Scientist: How does a small helical binder cover a surface of leucines, methionines and aromatic rings without stranding the charged groups among them? The target is an HTH tetR-type domain-containing protein from Alphaproteobacteria.

Target sequence: MASETQQKLIDAVISVVFESGYSGATMTRIAQRAGLTRGAIQHHFGDTRADLMAAACAQVLERRQKQYEESIKDLAHADLDGARKGLKAAYRDPATWFLLELWIASKSDQLLHERVEAYLRTERGIADEMLSRMLDGSGENSVDFRVYKYAMRALTRGLALEYSRRPDPEFFDRVVDFVMDAVEGVLAQSQSK

Starting binder: MTLRELLEEFFGEEEAEAILRIFKNHPKTQRIVKEALEKKRRGGKLSRKQKAALMIIGMFLSQ

Modelled complex:
């Protein structure tokens, strides 16, 4: 579990990037927001801004996995209603915008790209291969997990962008529901085979 | 069967070990994956709820 100091720093990084973009998220601003010295930041996350961003990415992903694991009370809570709630929470979360800002900035900042790409890419590795093989049906209407991941990533990234400019959760929740209704339809067709 | 044994049967020993490391601290996720593999082992098809759970796991898995 991340220490209280690490959590404060991660929150500061997310907030400063959300408010000022990646270019405005200087070590000085982050330190001031977190109430930490530059030395304390370097102790926890390394010497460069890109190292700090990578550490923050890793912590954001770990927090989300832990929050998901804690939210499961039984298998019923991992159903499509849980997915809808998770997607709605995700697009509103400043951490999603933080990740998107870094993904965009990394196209023109090579050091940032090298440090964060593994956290920000949609395809992650052997767990994705496992899930794809487990979800692969025997028929024409098989769920393609990779296509699903890219679709959900595009949705949450796009909604995070729109939400940052127009914070209208009532409307954007309807967009999530529209997409998830379509996903439910696909899953129902696959099961009927 | 254990989750390890099921993963070894479906994916082989090296891949099973790598997957187990990813799920190491996530016992509820392990239970969901185990039940899905048990169903596939019996020749069954995953339910809609099982598919949804696996898809969500894939979105939140930190690696």
């Amino acid at each position: 579990m991340a220490s209280e100091t690490q959590q404060k720093l991660i929150d500061a990084v997310i907030s400063v990037v959300f408010e000022s973009g990646y270019s405005g998220a200087t070590m000085t601003r982050i330190a001031q927001r977190a109430g930490l010295t530059r030395g304390a930041i370097q102790h926890h996350f390394g010497d460069t801004r890109a190292d700090l961003m990578a550490a923050a990415c890793a912590q954001v992903l770990e927090r989300r996995q832990k929050q998901y694991e804690e939210s499961i009370k039984d298998l019923a809570h991992a159903d499509l209603d849980g997915a809808r709630k998770g997607l709605k929470a995700a697009y509103r979360d400043p951490a999603t915008w933080f990740l998107l800002e870094l993904w965009i900035a990394s196209k023109s900042d090579q050091l940032l790209h090298e440090r964060v790409e593994a956290y920000l890419r949609t395809e992650r590795g052997i767990a994705d291969e496992m899930l794809s093989r487990m979800l692969d049906g025997s028929g024409e209407n098989s769920v393609d997990f990779r296509v699903y991941k890219y679709a959900m990533r595009a949705l949450t990234r796009g909604l995070a962008l729109e939400y940052s400019r127009r914070p209208d959760p009532e409307f954007f929740d309807r967009v999530v529901d529209f997409v998830m209704d379509a996903v439910e339809g696909v899953l129902a067709q696959s099961q009927s085979k | 069967m254990t989750l390890r044994e099921l993963l070894e049967e479906f994916f082989g020993e090296e891949e099973a070990e790598a997957i187990l490391r990813i799920f190491k601290n996530h016992p509820k996720t392990q239970r969901i994956v185990k039940e899905a593999l048990e169903k596939k082992r019996r020749g069954g098809k995953l339910s809609r709820k099982q598919k949804a759970a696996l898809m969500i796991i894939g979105m939140f898995l930190s690696q």

Colleague: Every structure and binding outcome here is computed rather than measured. Initially, binder helices 1 to 3 lie against target I126, M130, M134 and I72, while helix 4 reaches target Y68, L135 and Y148.

Scientist: Is binding impaired by K28L, T29H, E35L and L61S in the binder?

Colleague: No, it's predicted to be preserved. Binder positions 28 and 29 lose their hydrogen bonds to target E69, but L28 packs against target I72 and K73, and binder H26 picks up E69, perhaps compensating. The start remains the working design.

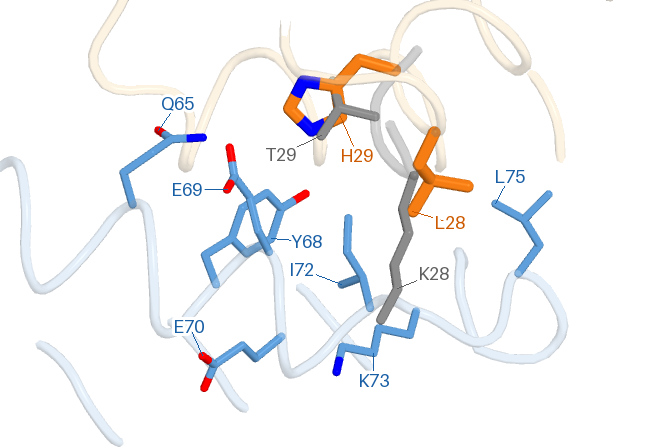
K28L and T29H near target E69, I72 and K73, with old side chains gray, new ones orange and target residues blue. In every panel, a dashed line is a polar contact in that particular model; the text goes by what most predictions agree on, which may be fewer bonds.

Scientist: With T29I and K49E, does binding go down?

Colleague: Yes, sharply in the prediction, with no reliable pose. I29 cannot make threonine's side-chain hydrogen bond to target E69, and E49 may put a negative charge near target D79. Either could matter.

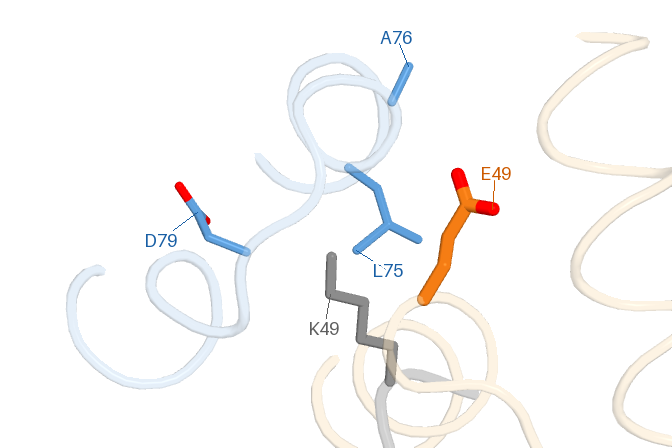
K49E beside target L75, A76 and D79.

Scientist: Is binding preserved, improved or reduced following M59Q and S62R?

Colleague: Improved, as modelled. Methionine 59 only packed; glutamine lies against target L87 and Y148 and hydrogen-bonds to that tyrosine. Arginine 62 keeps serine's contact with target L61, adding a salt bridge to target E123 and hydrogen bonds to Q65 and A118. These polar partnerships plausibly help, and this candidate becomes the working design.

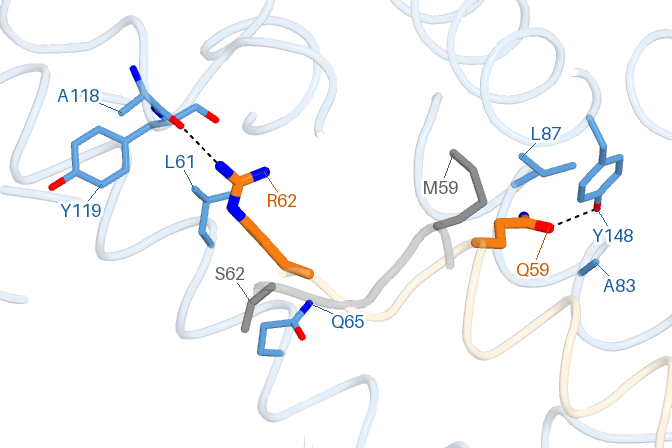
S62R and M59Q among target L61, Q65, L87, A118 and Y148.

Scientist: Are F60L and Q63W predicted to strengthen or weaken binding?

Colleague: To weaken it. Binder Q63 hydrogen-bonded to target D128 and the backbone of I126 and A127; tryptophan offers only packing there. The smaller L60 also loses contact with target G86.

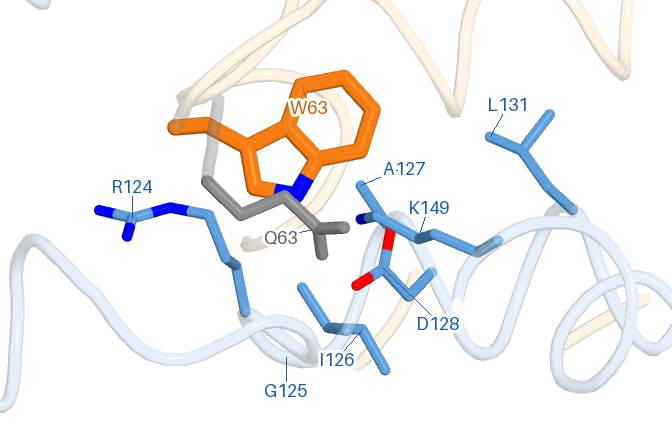
Q63W near target I126, A127 and D128.

Scientist: Is the effect of I57V and Q59S on affinity positive, negative or null?

Colleague: Strongly negative in the prediction, and the pose is uncertain. Both side chains shorten, possibly withdrawing position 57 from target L131 and position 59 from target Y148.

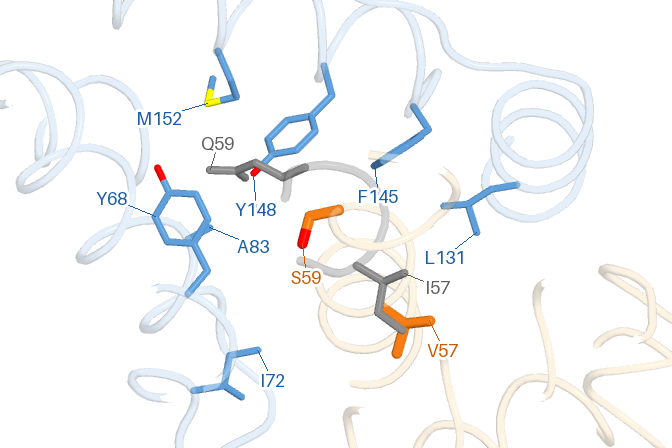
Q59S and I57V near target L131 and Y148.

Scientist: Would you expect H26N, R48P, Q59F and R62N to destabilise the complex?

Colleague: Yes, substantially, as computed. Hydrogen bonds to target E69 and Y148 disappear, as does the E123 salt bridge, although N62 finds target D128. Proline may also disturb binder helix 4.

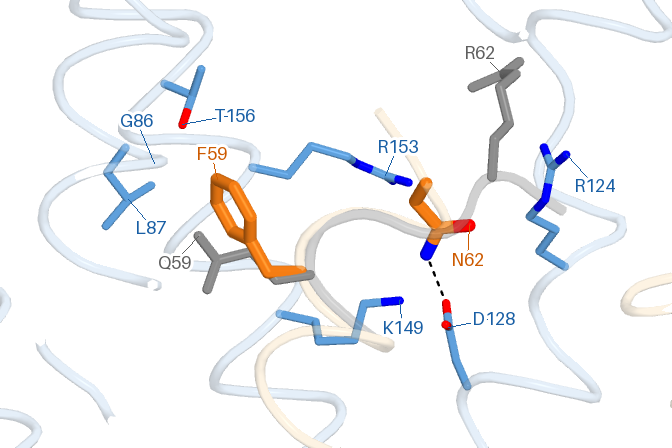
R62N and Q59F near target L87, R124 and D128, with the old binder laid onto the new pose.

Scientist: Do V33W, G58K, L61V and R62F impair binding?

Colleague: Yes, severely in the model, which finds no convincing pose. Tryptophan may crowd target M130 and M134, where valine fitted. K58 could repel target K149, and F62 cannot form a salt bridge.

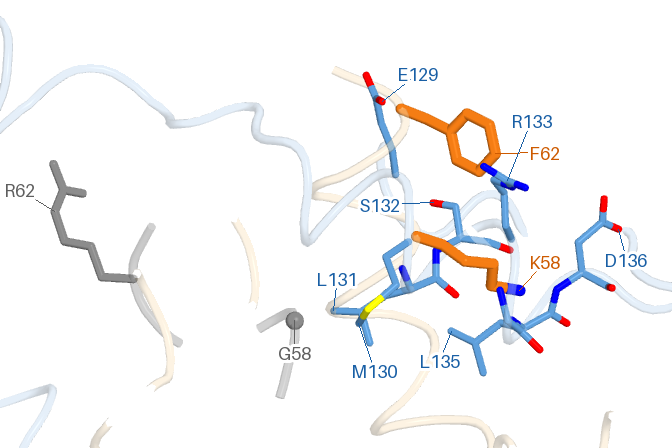
R62F and G58K laid onto the earlier pose, with target E129 through D136 shown.

Scientist: After K51R and Q63R, does binding drop?

Colleague: Yes, it's predicted to. R51 adds a hydrogen bond to the backbone of target L135. R63 pairs with target D128, but loses glutamine's backbone partners and approaches the like-charged target K149, probably a poor exchange.

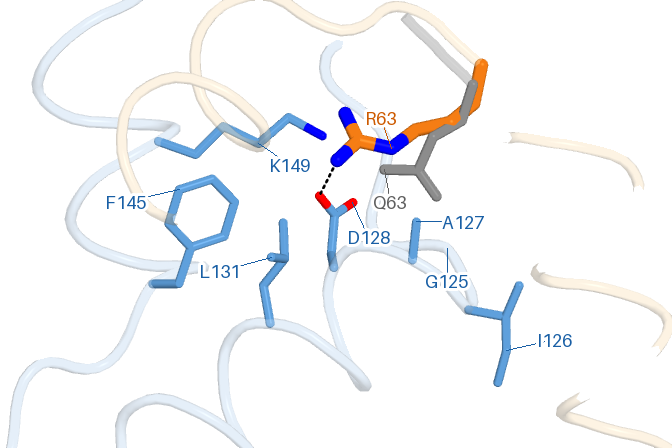
Q63R near target A127, D128 and K149.

Scientist: Do F11Q and A53I preserve, improve or reduce binding?

Colleague: Predicted binding is greatly reduced, without a dependable pose. The F11 ring rested on target M130 and R133, which a polar amide probably covers poorly. Position 53 only grazed target A76, and isoleucine may not fit.

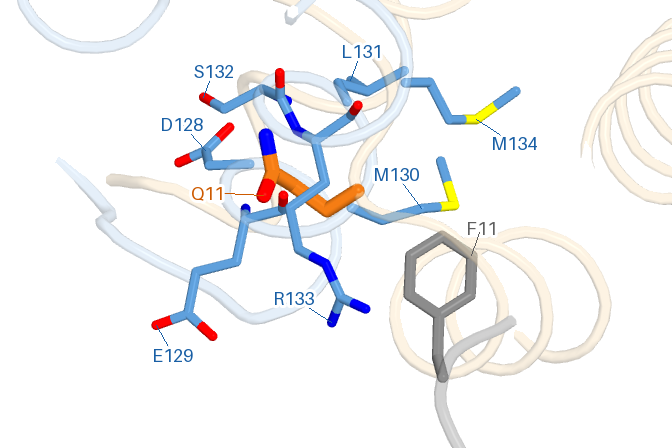
F11Q laid onto the earlier pose near target M130 and R133.

Scientist: Should H26Y, L54M, M55D and L61F strengthen or weaken binding?

Colleague: They're predicted to weaken it greatly, leaving the pose unresolved. One suspect is D55, a charge where methionine nestled among target L80, L135, Y148 and L187, though nothing isolates it.

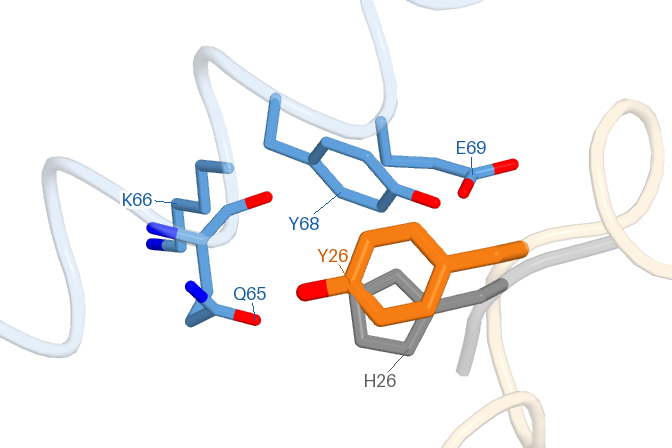
H26Y laid onto the earlier pose near target Y68 and E69.

Scientist: Is the effect of H26N and R62N alone positive, negative or null?

Colleague: Negative, as modelled. N26 loses the hydrogen bond to target E69, and N62 trades the E123 salt bridge for bonds to target R124 and D128. The drop is smaller than with R48P and Q59F included, suggesting one or both added harm.

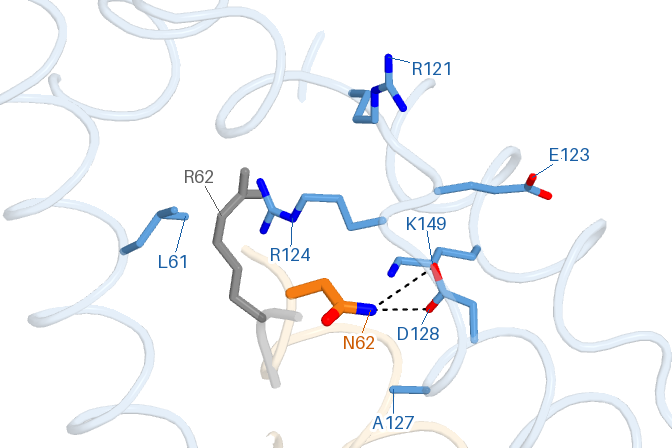
R62N near target E123, R124 and D128.

Scientist: Would F11L and A18M destabilise the complex?

Colleague: Yes, a large destabilisation is predicted, with no trustworthy pose. Leucine stays hydrophobic but lacks the flat ring that covered target M130 and R133. Alternatively, M18 may crowd target I126.

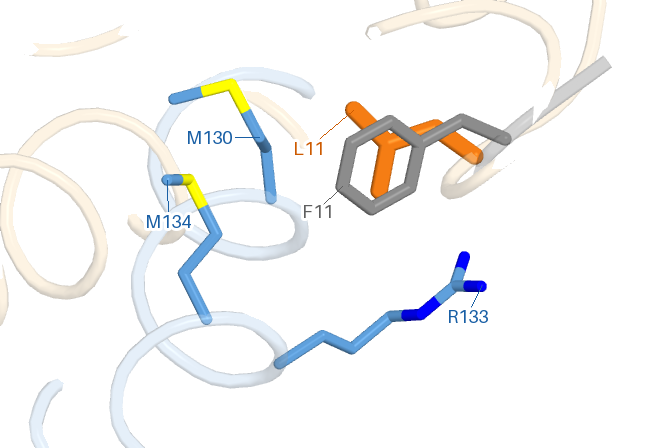
F11L laid onto the earlier pose near target M130, R133 and M134.

Scientist: Is binding impaired by K28E, T29V, K51N and I57A?

Colleague: Not at all; it's predicted to be greatly enhanced. Positions 28 and 29 give up hydrogen bonds to target E69. E28 now lies against target K73, a complementary charge, and V29 against target I72. N51 keeps target L135, adding L187 and a hydrogen bond to the D136 backbone. A57 trades packing on target L131 for a backbone hydrogen bond to Y68. The credit can't be divided, and all four enter the working design.

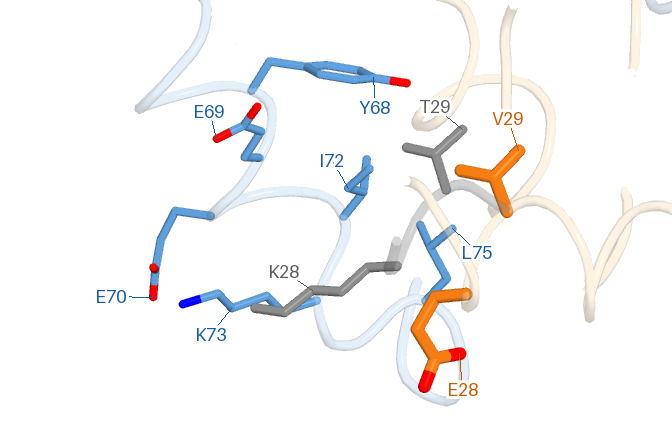
K28E and T29V near target E69, I72 and K73.

Scientist: If Q59M and S62 restore the starting residues, so Q59M and R62S, does binding go down?

Colleague: Yes, steeply in the prediction. M59 still touches target Y148 but loses the hydrogen bond, and S62 leaves target L61 for D128 and K149. R62 had already lost its salt bridge in the working design, so that bridge can't explain this.

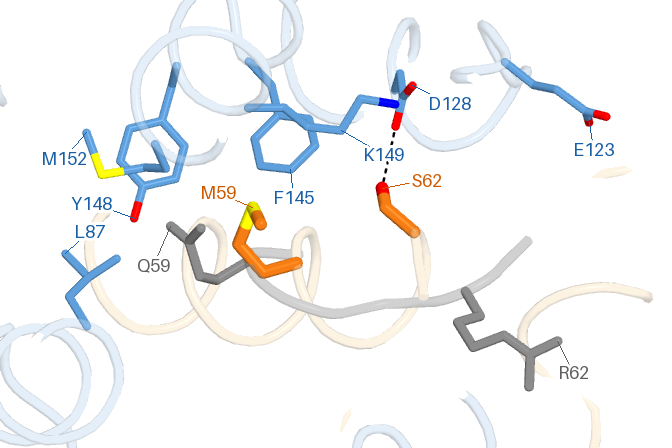
Q59M and R62S near target L87, D128, Y148 and K149.

Scientist: Is binding preserved, improved or reduced by V29L, L46I, N51R and Q59L?

Colleague: Much reduced, as computed. L29 only brushes target I72, positions 46 and 51 both release target D136, and L59 leaves target L87 and Y148. New contacts from R51 to target Q191 apparently don't compensate.

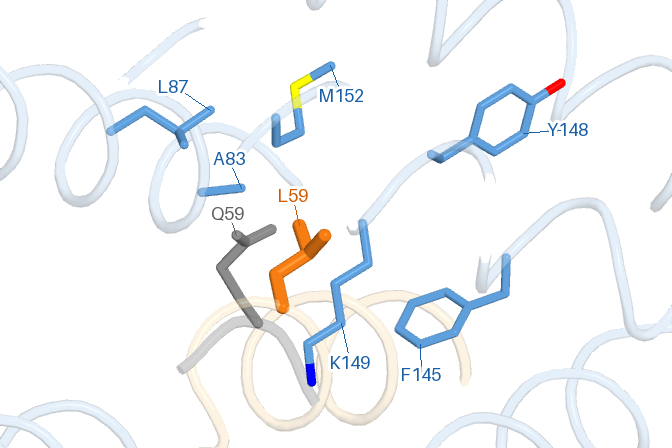
Q59L near target L87, Y148, K149 and M152.

Scientist: Do L7I and V29I strengthen or weaken binding?

Colleague: They're predicted to weaken it. Position 7 loses a marginal contact with target M130. Despite being larger, I29 loses target I72, as does binder H26, suggesting the extra carbon disturbs a close fit.

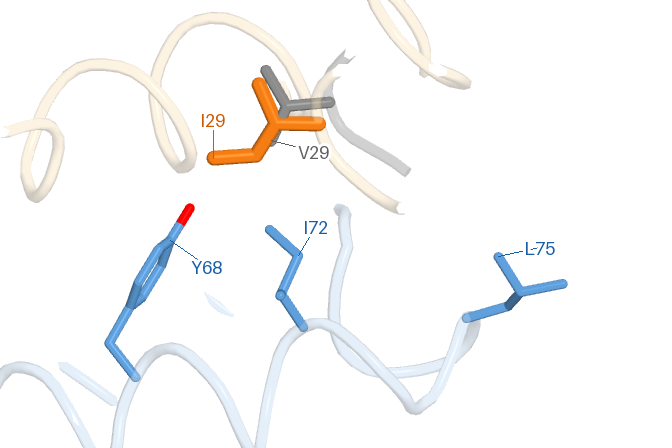
V29I near target Y68, I72 and L75.

Scientist: Is the effect of R31K, L46F, F60Y and R62Q positive, negative or null?

Colleague: Strongly negative in the model, with the placement in doubt. Binder F60 sat against target G86, L87 and A90, where a hydroxyl may lack room or a partner. F46 could also disturb leucine's contact with target D136.

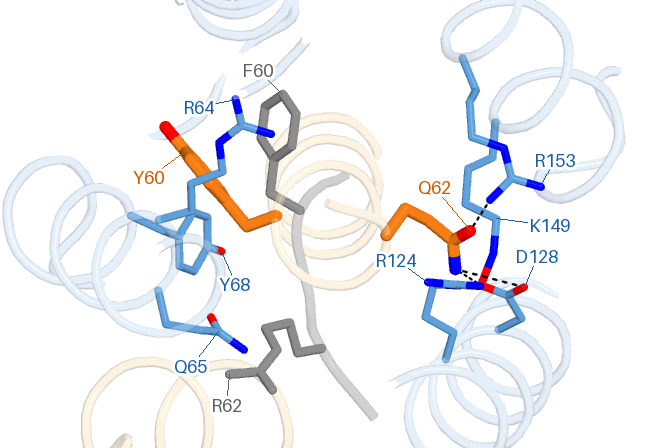
F60Y and R62Q with target Q65, Y68, R124 and D128.

Scientist: Would you expect E28L, K40M, N51R and M55I to destabilise the complex?

Colleague: Yes, markedly, in the prediction. M40 loses lysine's salt bridge to target D136, and R51 loses the hydrogen bond to that residue's backbone. L28 leaves target K73, and branched I55 no longer reaches target L80 or F145.

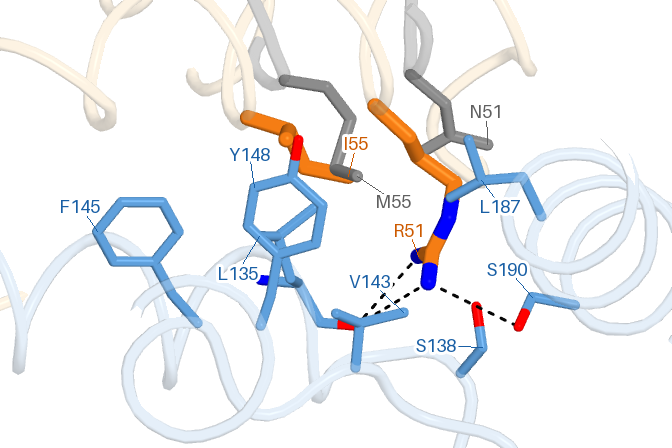
M55I and N51R near target L135, F145, Y148 and L187.

Scientist: Which design comes out best?

Colleague: The one carrying K28E, T29V, K51N, I57A, M59Q and S62R. It's predicted to bind far better than the start, with a confidently modelled interface.

Final binder: MTLRELLEEFFGEEEAEAILRIFKNHPEVQRIVKEALEKKRRGGKLSRKQNAALMIAGQFLRQ

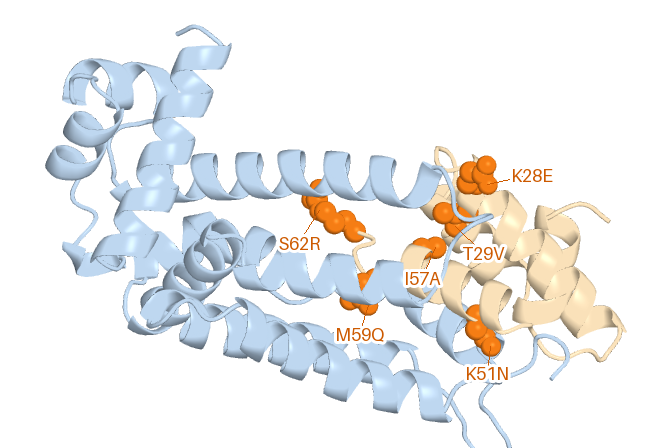
The final complex, with the target pale blue, the binder pale orange and side chains that differ from the start as orange spheres.

Scientist: So what does this target want?

Colleague: The predictions favor a closely fitted hydrophobic core, though every candidate changed several residues, so individual preferences are inferences. Binder F11, I19, F23 and V33 cover target M130, while L54 and M55 meet target L135. Position 29 seems to suit compact valine against target I72, position 57 a small alanine, and position 60 a plain phenyl ring beside target L87.

Around that core, they favor well-placed polar groups: binder E28 by target K73, K40 and N51 at target D136, Q59 at target Y148, and Q63 at target D128 and the neighbouring backbone. Binder H26 and R62 also appear worth keeping. They disfavor losing the ring at binder position 11, enlarging V29, putting charge at 55, and replacing either glutamine with a side chain that cannot keep its hydrogen bonds.